Side-chain replacements in a minibinder directed at an S-protein homolog

The surface that the binder covers is a stretch of β-strands and adjoining loops on an S-protein homolog from Crotonoideae, whose sequence here may represent a single domain. Aromatic side chains lie on this surface among charged and polar ones. The binder, a chain of 64 residues, meets it with two helices.

Target sequence: MSRPFLDDIFHGLAILTILLAAATKAHGDTIVHVLNGLPKGSQALQNDFKSNDTSIPIIRKIMGAGEEYHWKVEGGVEYTCFSVWTSNFQKWTVFEPRRDQNHADVFWVVKEDGFYRSWDNKTWVKKAEWESE

Starting binder sequence: NKEIIKKLMELNNDLLVKLMFEIDEEAEEAGSEESEKVAKKLKRKVFRQYRKIQRELRELLKQQ

Predicted starting complex, target first:
Amino acid sequence: MSRPFLDDIFHGLAILTILLAAATKAHGDTIVHVLNGLPKGSQALQNDFKSNDTSIPIIRKIMGAGEEYHWKVEGGVEYTCFSVWTSNFQKWTVFEPRRDQNHADVFWVVKEDGFYRSWDNKTWVKKAEWESE
Amino acid sequence: NKEIIKKLMELNNDLLVKLMFEIDEEAEEAGSEESEKVAKKLKRKVFRQYRKIQRELRELLKQQ
Repeated sequence: MSRPFLDDIFHGLAILTILLAAATKAHGDTIVHVLNGLPKGSQALQNDFKSNDTSIPIIRKIMGAGEEYHWKVEGGVEYTCFSVWTSNFQKWTVFEPRRDQNHADVFWVVKEDGFYRSWDNKTWVKKAEWESE
Repeated sequence: NKEIIKKLMELNNDLLVKLMFEIDEEAEEAGSEESEKVAKKLKRKVFRQYRKIQRELRELLKQQ
């Protein structure tokens, strides 16, 4: 096998690596949506959003029933939420890059019986349940 | 006096969130099933105390 053939393979692998990196970068921006789906008139939901990037401060949202909060997650950053509602609490993963960064959106609905995720706002999966005091 | 009580309620919220993350971090570092059980019990105790303090602060706020 000649050296020019090996050089061609190496350059092809390098180009593929650059193309995969560019594709990954194009998928790095996801909008996360969190909806308070608790019954009308229920007490407010407190959500504290914490990133694994220590330069990003914890964000507290006090959300009335039916209220929605959304933000854009830049690639590679994980978000965890700590939720309080009446005598209930839970810590749950809102955005995990390996799970979620392939999707333009991650939708969450907080309900009386737990925390539901969807990538398309149509198909929902329960991912967590409340802890009670 | 209302402003001070509201600040104390906010500090109680901040402390709750900090403790809940720290308890889980300590349990993860230990990495055992026993440490996870202890963390779960401790989080419930911390949450009960948080709720008690918030109720007491709300009552004080009404008295203003």

In the starting design, the binder's first helix lies across the target's strands, from Gln46 and Arg60 past Phe82 to Lys91. The second helix covers target Phe89, the loop at Thr86 and Ser87, and the end of the chain at Glu133. Each trial alters the best design so far, called the incumbent, and is judged against it. All structures and outcomes are computed, and none has been measured by experiment.

The first trial makes the replacement p.Asp24Ser in the first helix, where the aspartate rests against target Lys91 and forms a salt bridge with it. The variant is predicted to engage the target more strongly than the starting design, and becomes the incumbent. Ser24 still touches the lysine, while binder Asn13, Val17 and Phe21 gain contacts with target Arg60, Phe82 and Cys81, respectively. A smaller side chain may let the helix settle more closely, outweighing the lost charge pair.

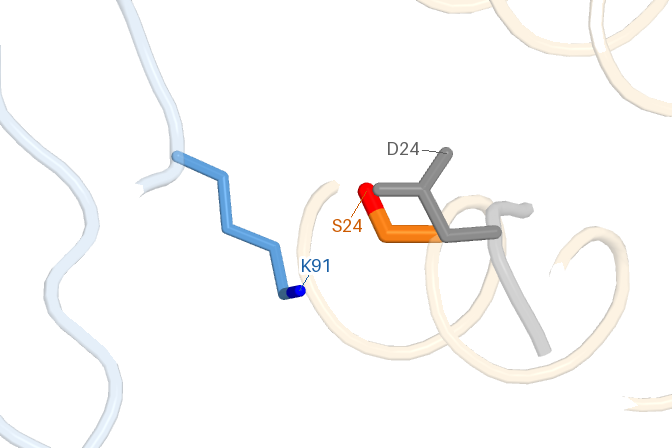
The p.Asp24Ser replacement beside target Lys91, with the old side chain in gray, the new one in orange and the target in blue. Only one of the repeated predictions is pictured each time, with dashes for its possible hydrogen bonds; a bond that most other predictions lack is treated as absent in the text.

The next trial is p.Asn13Ser + p.Arg44Lys. Asn13, in the first helix, hydrogen-bonds to target Gln46 and Arg60; Arg44, in the second, lies against target Phe89 and bonds to the backbone of Ser132. The expectation is that the pair strengthens binding, and both are carried forward. Ser13 bonds to target Arg60 through its own backbone, Lys44 stays on target Phe89, and binder Lys43 gains a salt bridge with target Glu131, although the contacts just acquired by Val17 and Phe21 lapse. The new bridge may help, but neither replacement can be credited alone.

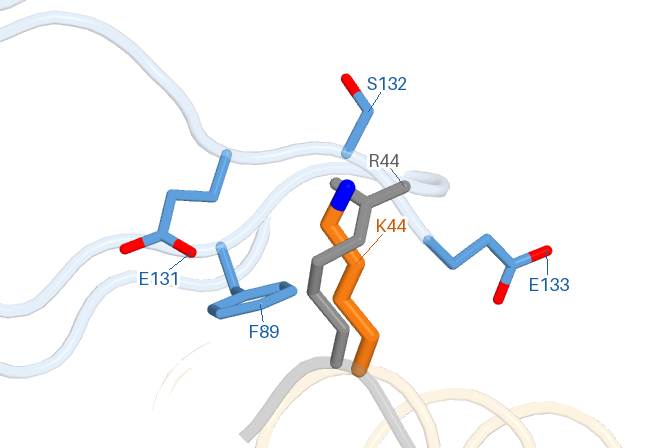
The p.Arg44Lys replacement with target Phe89, Glu131, Ser132 and Glu133.

The replacement p.Phe21Asp concerns a first-helix ring lying among target Lys50, Thr80, Phe82 and Lys91. So edited, the binder is predicted to bind far less strongly, and the incumbent stands. Asp21 forms salt bridges with both lysines, but binder Glu25 loses its bridge to target Lys50 and Ser24 leaves target Lys91. Lysine has a long hydrocarbon stem, and covering these stems and the adjacent ring appears to matter more than pairing the charges.

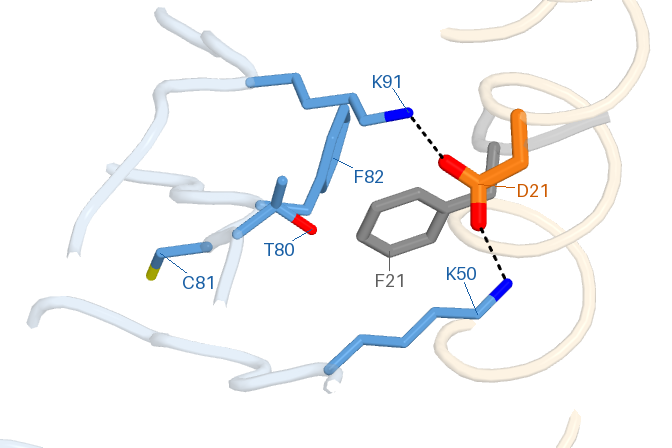
The p.Phe21Asp replacement among target Lys50, Thr80, Phe82 and Lys91.

In the second helix, p.Phe47Val replaces a ring that touches target Val84, Ser87, Asn88, Phe89 and Glu133. With it applied, modelled binding is greatly reduced, and the variant is set aside. It cannot be placed reliably on the target, so its contacts are unknown. Valine, though hydrophobic, is probably too short to span this patch.

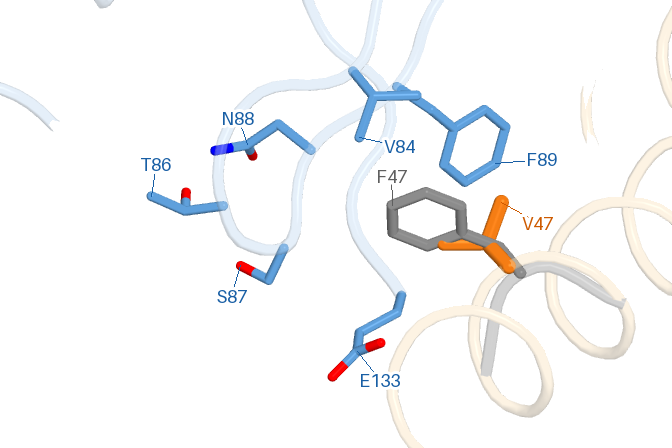
The p.Phe47Val variant laid onto the incumbent's pose, near target Val84, Ser87, Asn88, Phe89 and Glu133.

In p.Leu19Ser + p.Glu26Thr + p.Arg48Gln, the two first-helix residues have no lasting contact with the target, while Arg48 in the second helix leans on target Glu133. In silico, affinity improves over the incumbent, and all three replacements are kept. Gln48 retains that contact, Ser19 and Thr26 stay off the target, and binder Phe21 ceases to touch target Thr80. These contacts do not explain the gain, nor can it be assigned to one replacement.

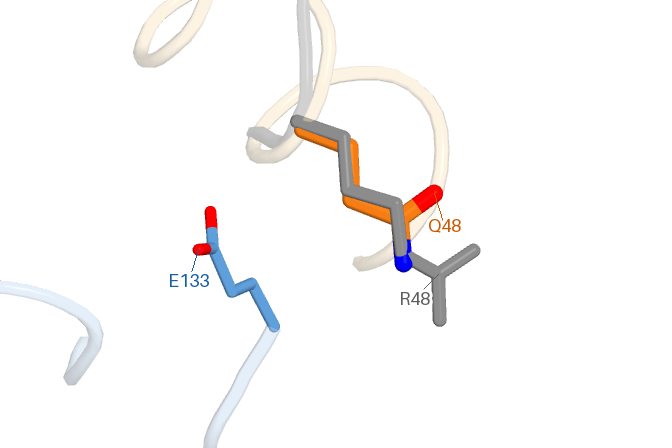
The p.Arg48Gln replacement beside target Glu133.

The replacement p.Arg51Met alters a second-helix arginine that lies along target Thr86, Ser87 and Glu133, bonding to the threonine's backbone and pairing with the glutamate. The variant is computed to engage the target about as strongly as the incumbent, which is retained. Met51 still lies against target Ser87 and Glu133, and binder Arg55 takes over the salt bridge, while binder Lys43 loses target Phe89 and Glu131. A long side chain and a substitute charge nearby may together offset the losses.

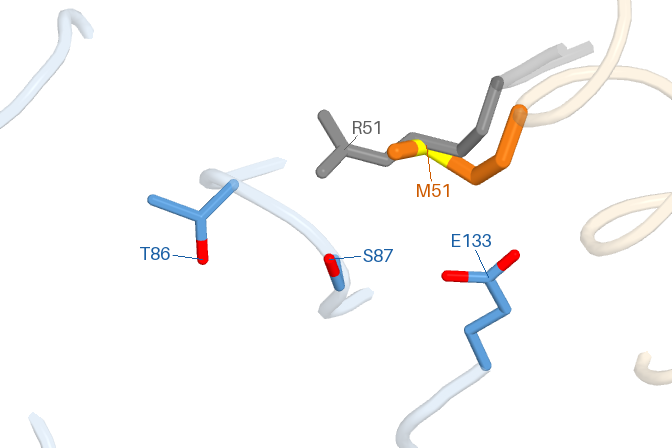
The p.Arg51Met replacement with target Thr86, Ser87 and Glu133.

The trial p.Glu22Gly + p.Arg51Met changes the same loop-binding arginine along with a first-helix glutamate that has no steady partner on the target. The prediction is that this weakens binding, and neither is kept. The contacts shift just as with p.Arg51Met alone, so they do not account for the difference. Glycine may loosen the helix in this particular sequence.

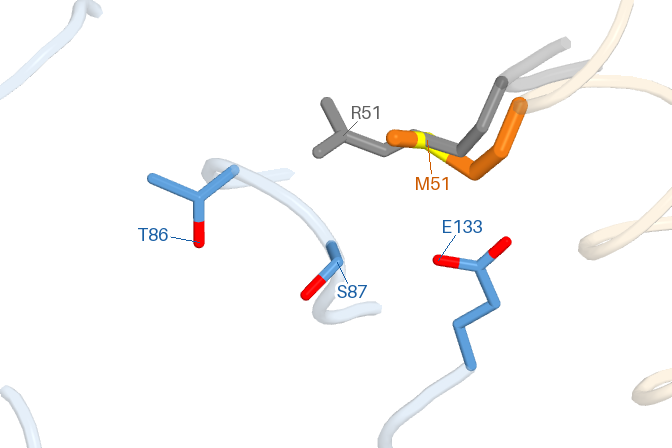
The p.Arg51Met member of the pair, beside target Thr86, Ser87 and Glu133.

Farther along the second helix, p.Arg58Lys changes a residue with no regular target contact. Edited in this way, the binder is expected to bind about as strongly, and the incumbent remains. Lys58 also stays clear of the target, and exchanging one positive side chain for another here probably disturbs little.

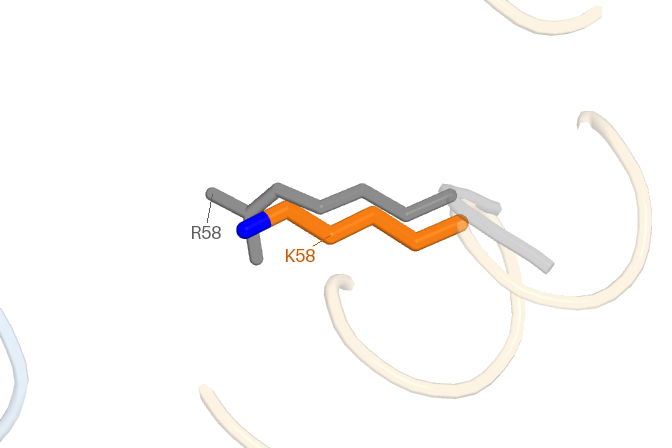
The p.Arg58Lys replacement, with no target residue near enough to be drawn.

The replacement p.Glu25Asp shortens a first-helix side chain that forms a salt bridge with target Lys50. With it applied, predicted binding is roughly maintained, and the glutamate stays. Asp25 only grazes the lysine, which suggests that this bridge contributes little, as is common for charge pairs exposed to water.

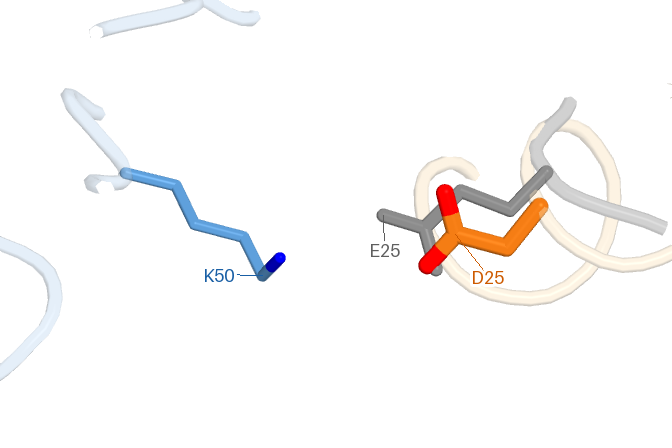
The p.Glu25Asp replacement beside target Lys50.

The next trial is p.Met20Tyr + p.Ser24Trp + p.Arg55Tyr. In the first helix, Met20 rests on target Phe82 and Phe89 and Ser24 on target Lys91; in the second, Arg55 just brushes target Glu133. Computed affinity declines sharply, and the set is rejected. Tyr20 keeps both rings and joins Trp24 against target Lys91, while Tyr55 makes no lasting contact. Binder Glu28 loses its salt bridge with that lysine, and binder Lys43 leaves target Phe89. Crowding around the lysine is plausible, although no single replacement is isolated.

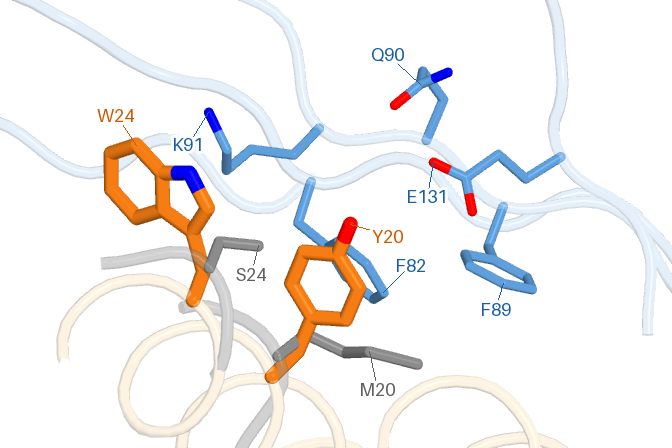
The p.Met20Tyr + p.Ser24Trp replacements near target Phe82, Phe89 and Lys91.

Taken alone, p.Arg55Gly removes the side chain that brushes target Glu133. The variant is modelled as engaging the target about as strongly as the incumbent, and is not adopted. Gly55 has no steady contact, so the arginine seems dispensable while binder Arg51 pairs with the glutamate.

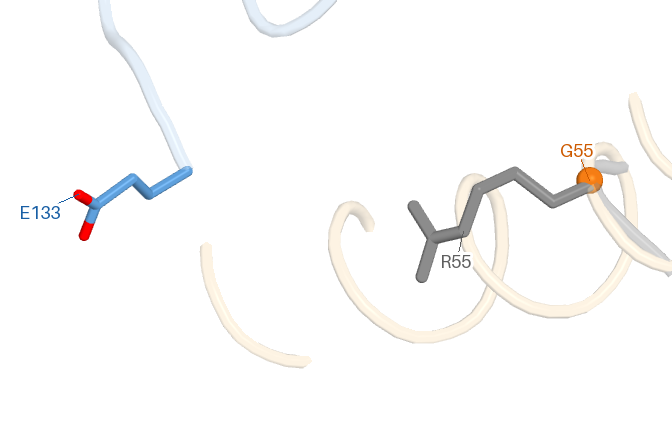
The p.Arg55Gly replacement near target Glu133.

The replacement p.Arg51Asp reverses the charge of the residue lying along target Thr86, Ser87 and Glu133. The calculation suggests that it weakens binding, and the arginine is retained. Asp51 scarcely reaches target Ser87, and binder Phe47 loses target Asn88. Unlike methionine, aspartate is probably too short to lie along the loop, and it may also repel the target's glutamate.

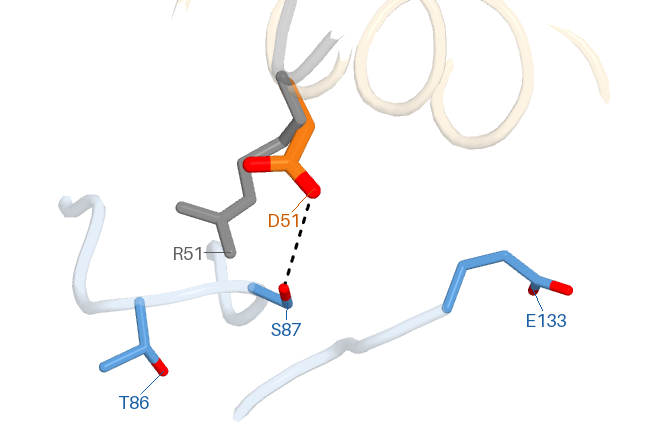
The p.Arg51Asp replacement with target Thr86, Ser87 and Glu133.

In p.Val38Glu + p.Arg51Met, the arginine on that loop changes together with a second-helix valine that has no persistent target contact. With these replacements the binder is predicted to bind far less strongly, and the incumbent stands. Met51 touches target Ser87 and Glu133, and binder Arg55 again supplies the salt bridge. Since p.Arg51Met alone is about neutral, the loss points to Glu38, which also stays off the target. The contacts offer no explanation, but a charge here may disturb the packing between the binder's helices.

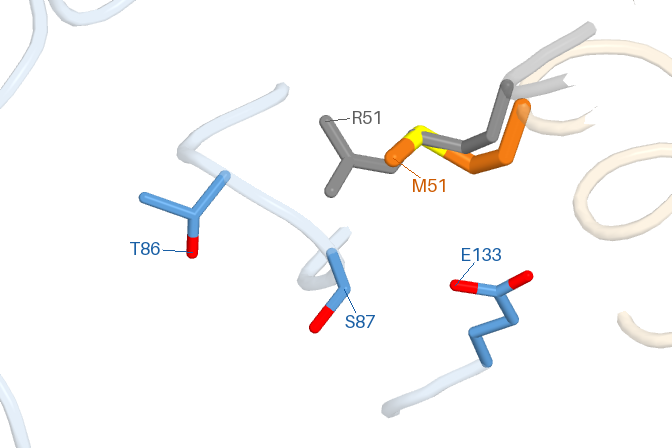
The p.Arg51Met replacement in this double variant, near target Thr86, Ser87 and Glu133.

The trial p.Val17Gln + p.Met20Ile alters successive turns of the first helix, where Val17 touches target Asp48 and Met20 covers target Phe82 and Phe89. With both applied, predicted binding is greatly reduced, and they are discarded. No dependable structure of the complex emerges. A longer polar residue at 17 or a β-branched one at 20 might fit poorly against the strands, but the trial cannot separate them.

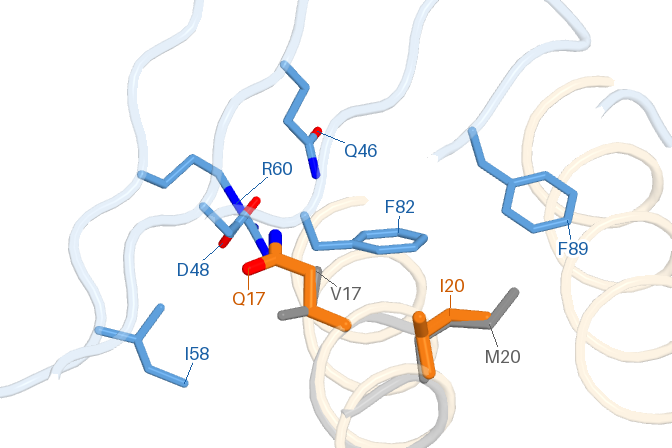
The p.Val17Gln + p.Met20Ile variant laid onto the incumbent's pose, near target Asp48, Arg60, Phe82 and Phe89.

The combination p.Lys18Leu + p.Val38Glu + p.Arg51Met adds a first-helix replacement to an earlier pair; of the three old residues, only the arginine steadily touches the target. In silico, affinity declines relative to the incumbent, which is kept. Leu18 grazes target Ile58, Glu38 stays clear, and the other contacts shift as with p.Arg51Met alone. The decline is smaller than for the pair, so leucine may partly compensate, perhaps through that marginal hydrophobic contact.

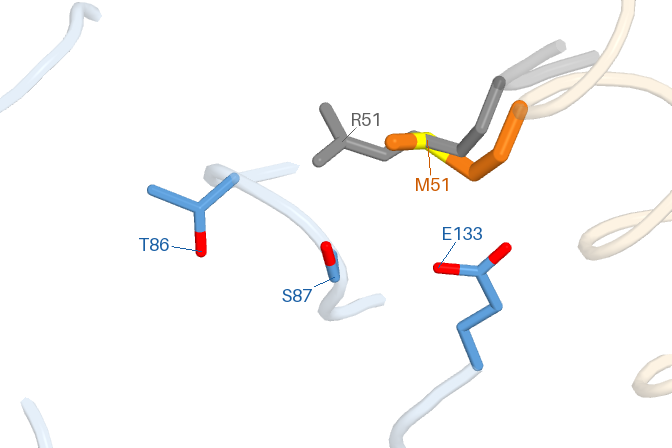
The p.Arg51Met replacement in this triple variant, with target Thr86, Ser87 and Glu133.

In p.Met20Ala + p.Glu22Gly + p.Arg51Met, another earlier pair is joined by shortening of the methionine on target Phe82 and Phe89. The variant is predicted to engage the target about as strongly as the incumbent, and does not displace it. Ala20 touches only target Phe82, and the familiar changes accompanying Met51 recur. Because the pair alone fares worse, alanine appears to make up the deficit, possibly because its preference for helices counters the nearby glycine.

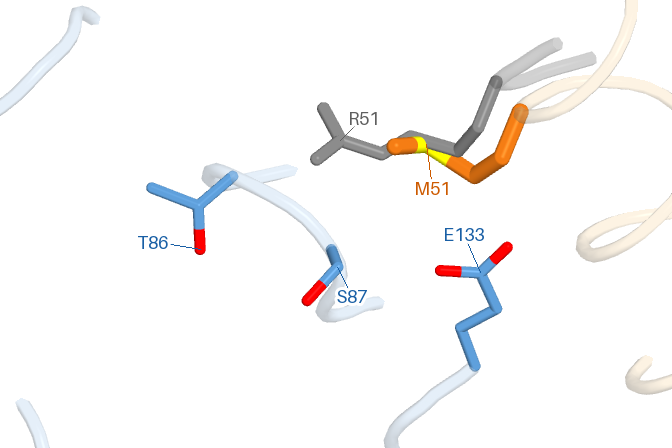
The p.Arg51Met component of the combination, beside target Thr86, Ser87 and Glu133.

The trial p.Val17Tyr + p.Phe47Ile + p.Arg51Lys involves both helices: the valine on target Asp48, the ring reaching target Val84 and Phe89, and the arginine on target Thr86 and Glu133. So edited, the binder is expected to bind much less strongly, and none is kept. Its position on the target is too uncertain for contacts to be read. Loss of the ring would agree with the result for p.Phe47Val, although the other replacements may contribute.

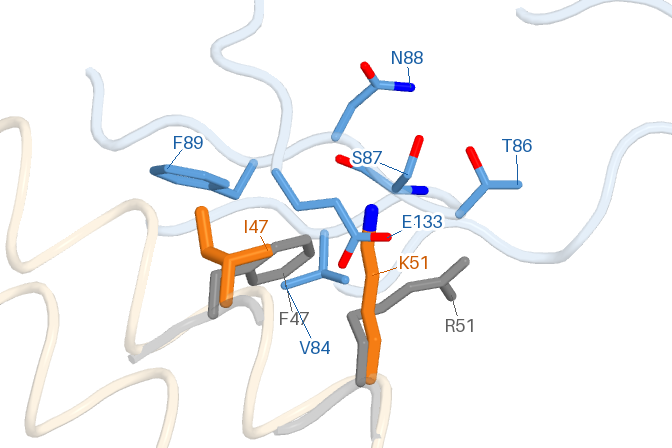
The p.Phe47Ile + p.Arg51Lys replacements laid onto the incumbent's pose, near target Val84, Thr86, Phe89 and Glu133.

In p.Val17Gln + p.Glu25Asp + p.Lys44Thr, the valine touches target Asp48, the glutamate pairs with target Lys50, and the lysine by now only skims target Phe89 and Ser132. The prediction is that binding weakens greatly, and the incumbent remains. Again there is no trustworthy arrangement of the complex. As p.Glu25Asp alone is tolerated and every variant altered at position 17 fares badly, suspicion falls on p.Val17Gln, though it is never tested alone.

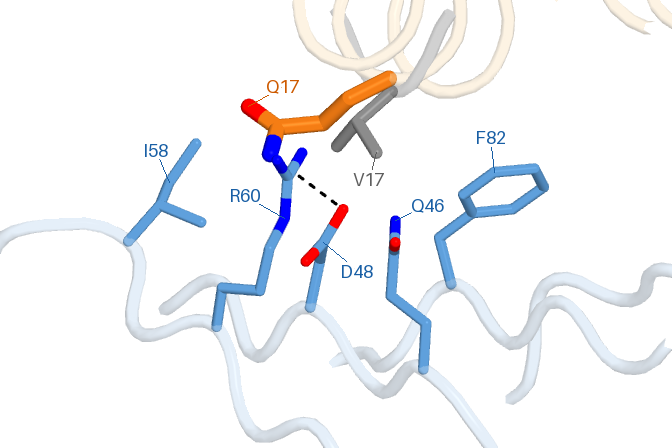
The p.Val17Gln replacement with target Gln46, Asp48, Ile58, Arg60 and Phe82.

The best design overall therefore carries p.Asn13Ser + p.Leu19Ser + p.Asp24Ser + p.Glu26Thr + p.Arg44Lys + p.Arg48Gln. Its predicted binding is far better than that of the starting design, and its interface is modelled with confidence.

Final binder sequence: NKEIIKKLMELNSDLLVKSMFEISETAEEAGSEESEKVAKKLKKKVFQQYRKIQRELRELLKQQ

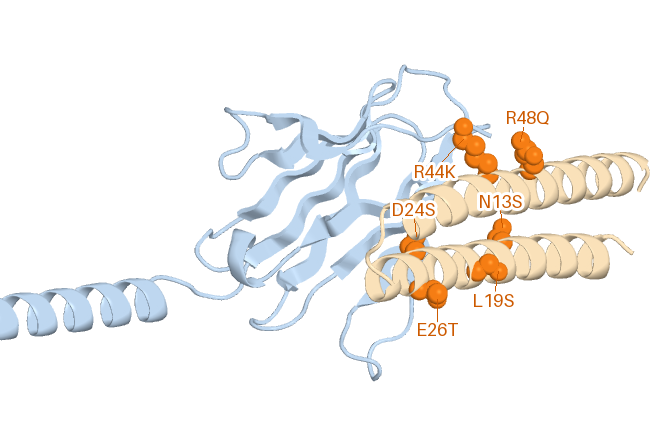
The whole final complex, with the target in pale blue, the binder in pale orange and the side chains that differ from the start as orange spheres.

Against this target, the predictions favor an aromatic anchor on each binder helix: Phe21 among target Lys50, Phe82 and Lys91, and Phe47 on the patch around target Val84 and Phe89. Binder Leu16, Val17 and Met20 extend the packing across the strands. Valine is the safest choice at 17, and position 20 accepts alanine in at least one combination. At 24, a small neutral serine is preferred to aspartate, despite the neighbouring target lysine. Position 51 is best served by a long side chain, arginine or methionine, that reaches target Ser87 and Glu133.

Around these positions, binder Asp14, Glu25, Glu28 and Lys43 pair with target Arg60, Lys50, Lys91 and Glu131, respectively, though the bridges from 25 and 43 can be lost at little predicted cost. The predictions disfavor trading the ring at 21 for salt bridges, shrinking the ring at 47, and placing aspartate at 51 or glutamate at 38. Less certainly, they also argue against bulky aromatics at 20 and 24 together, where the modelled interface seems to need room for the first helix to lie close to the strands.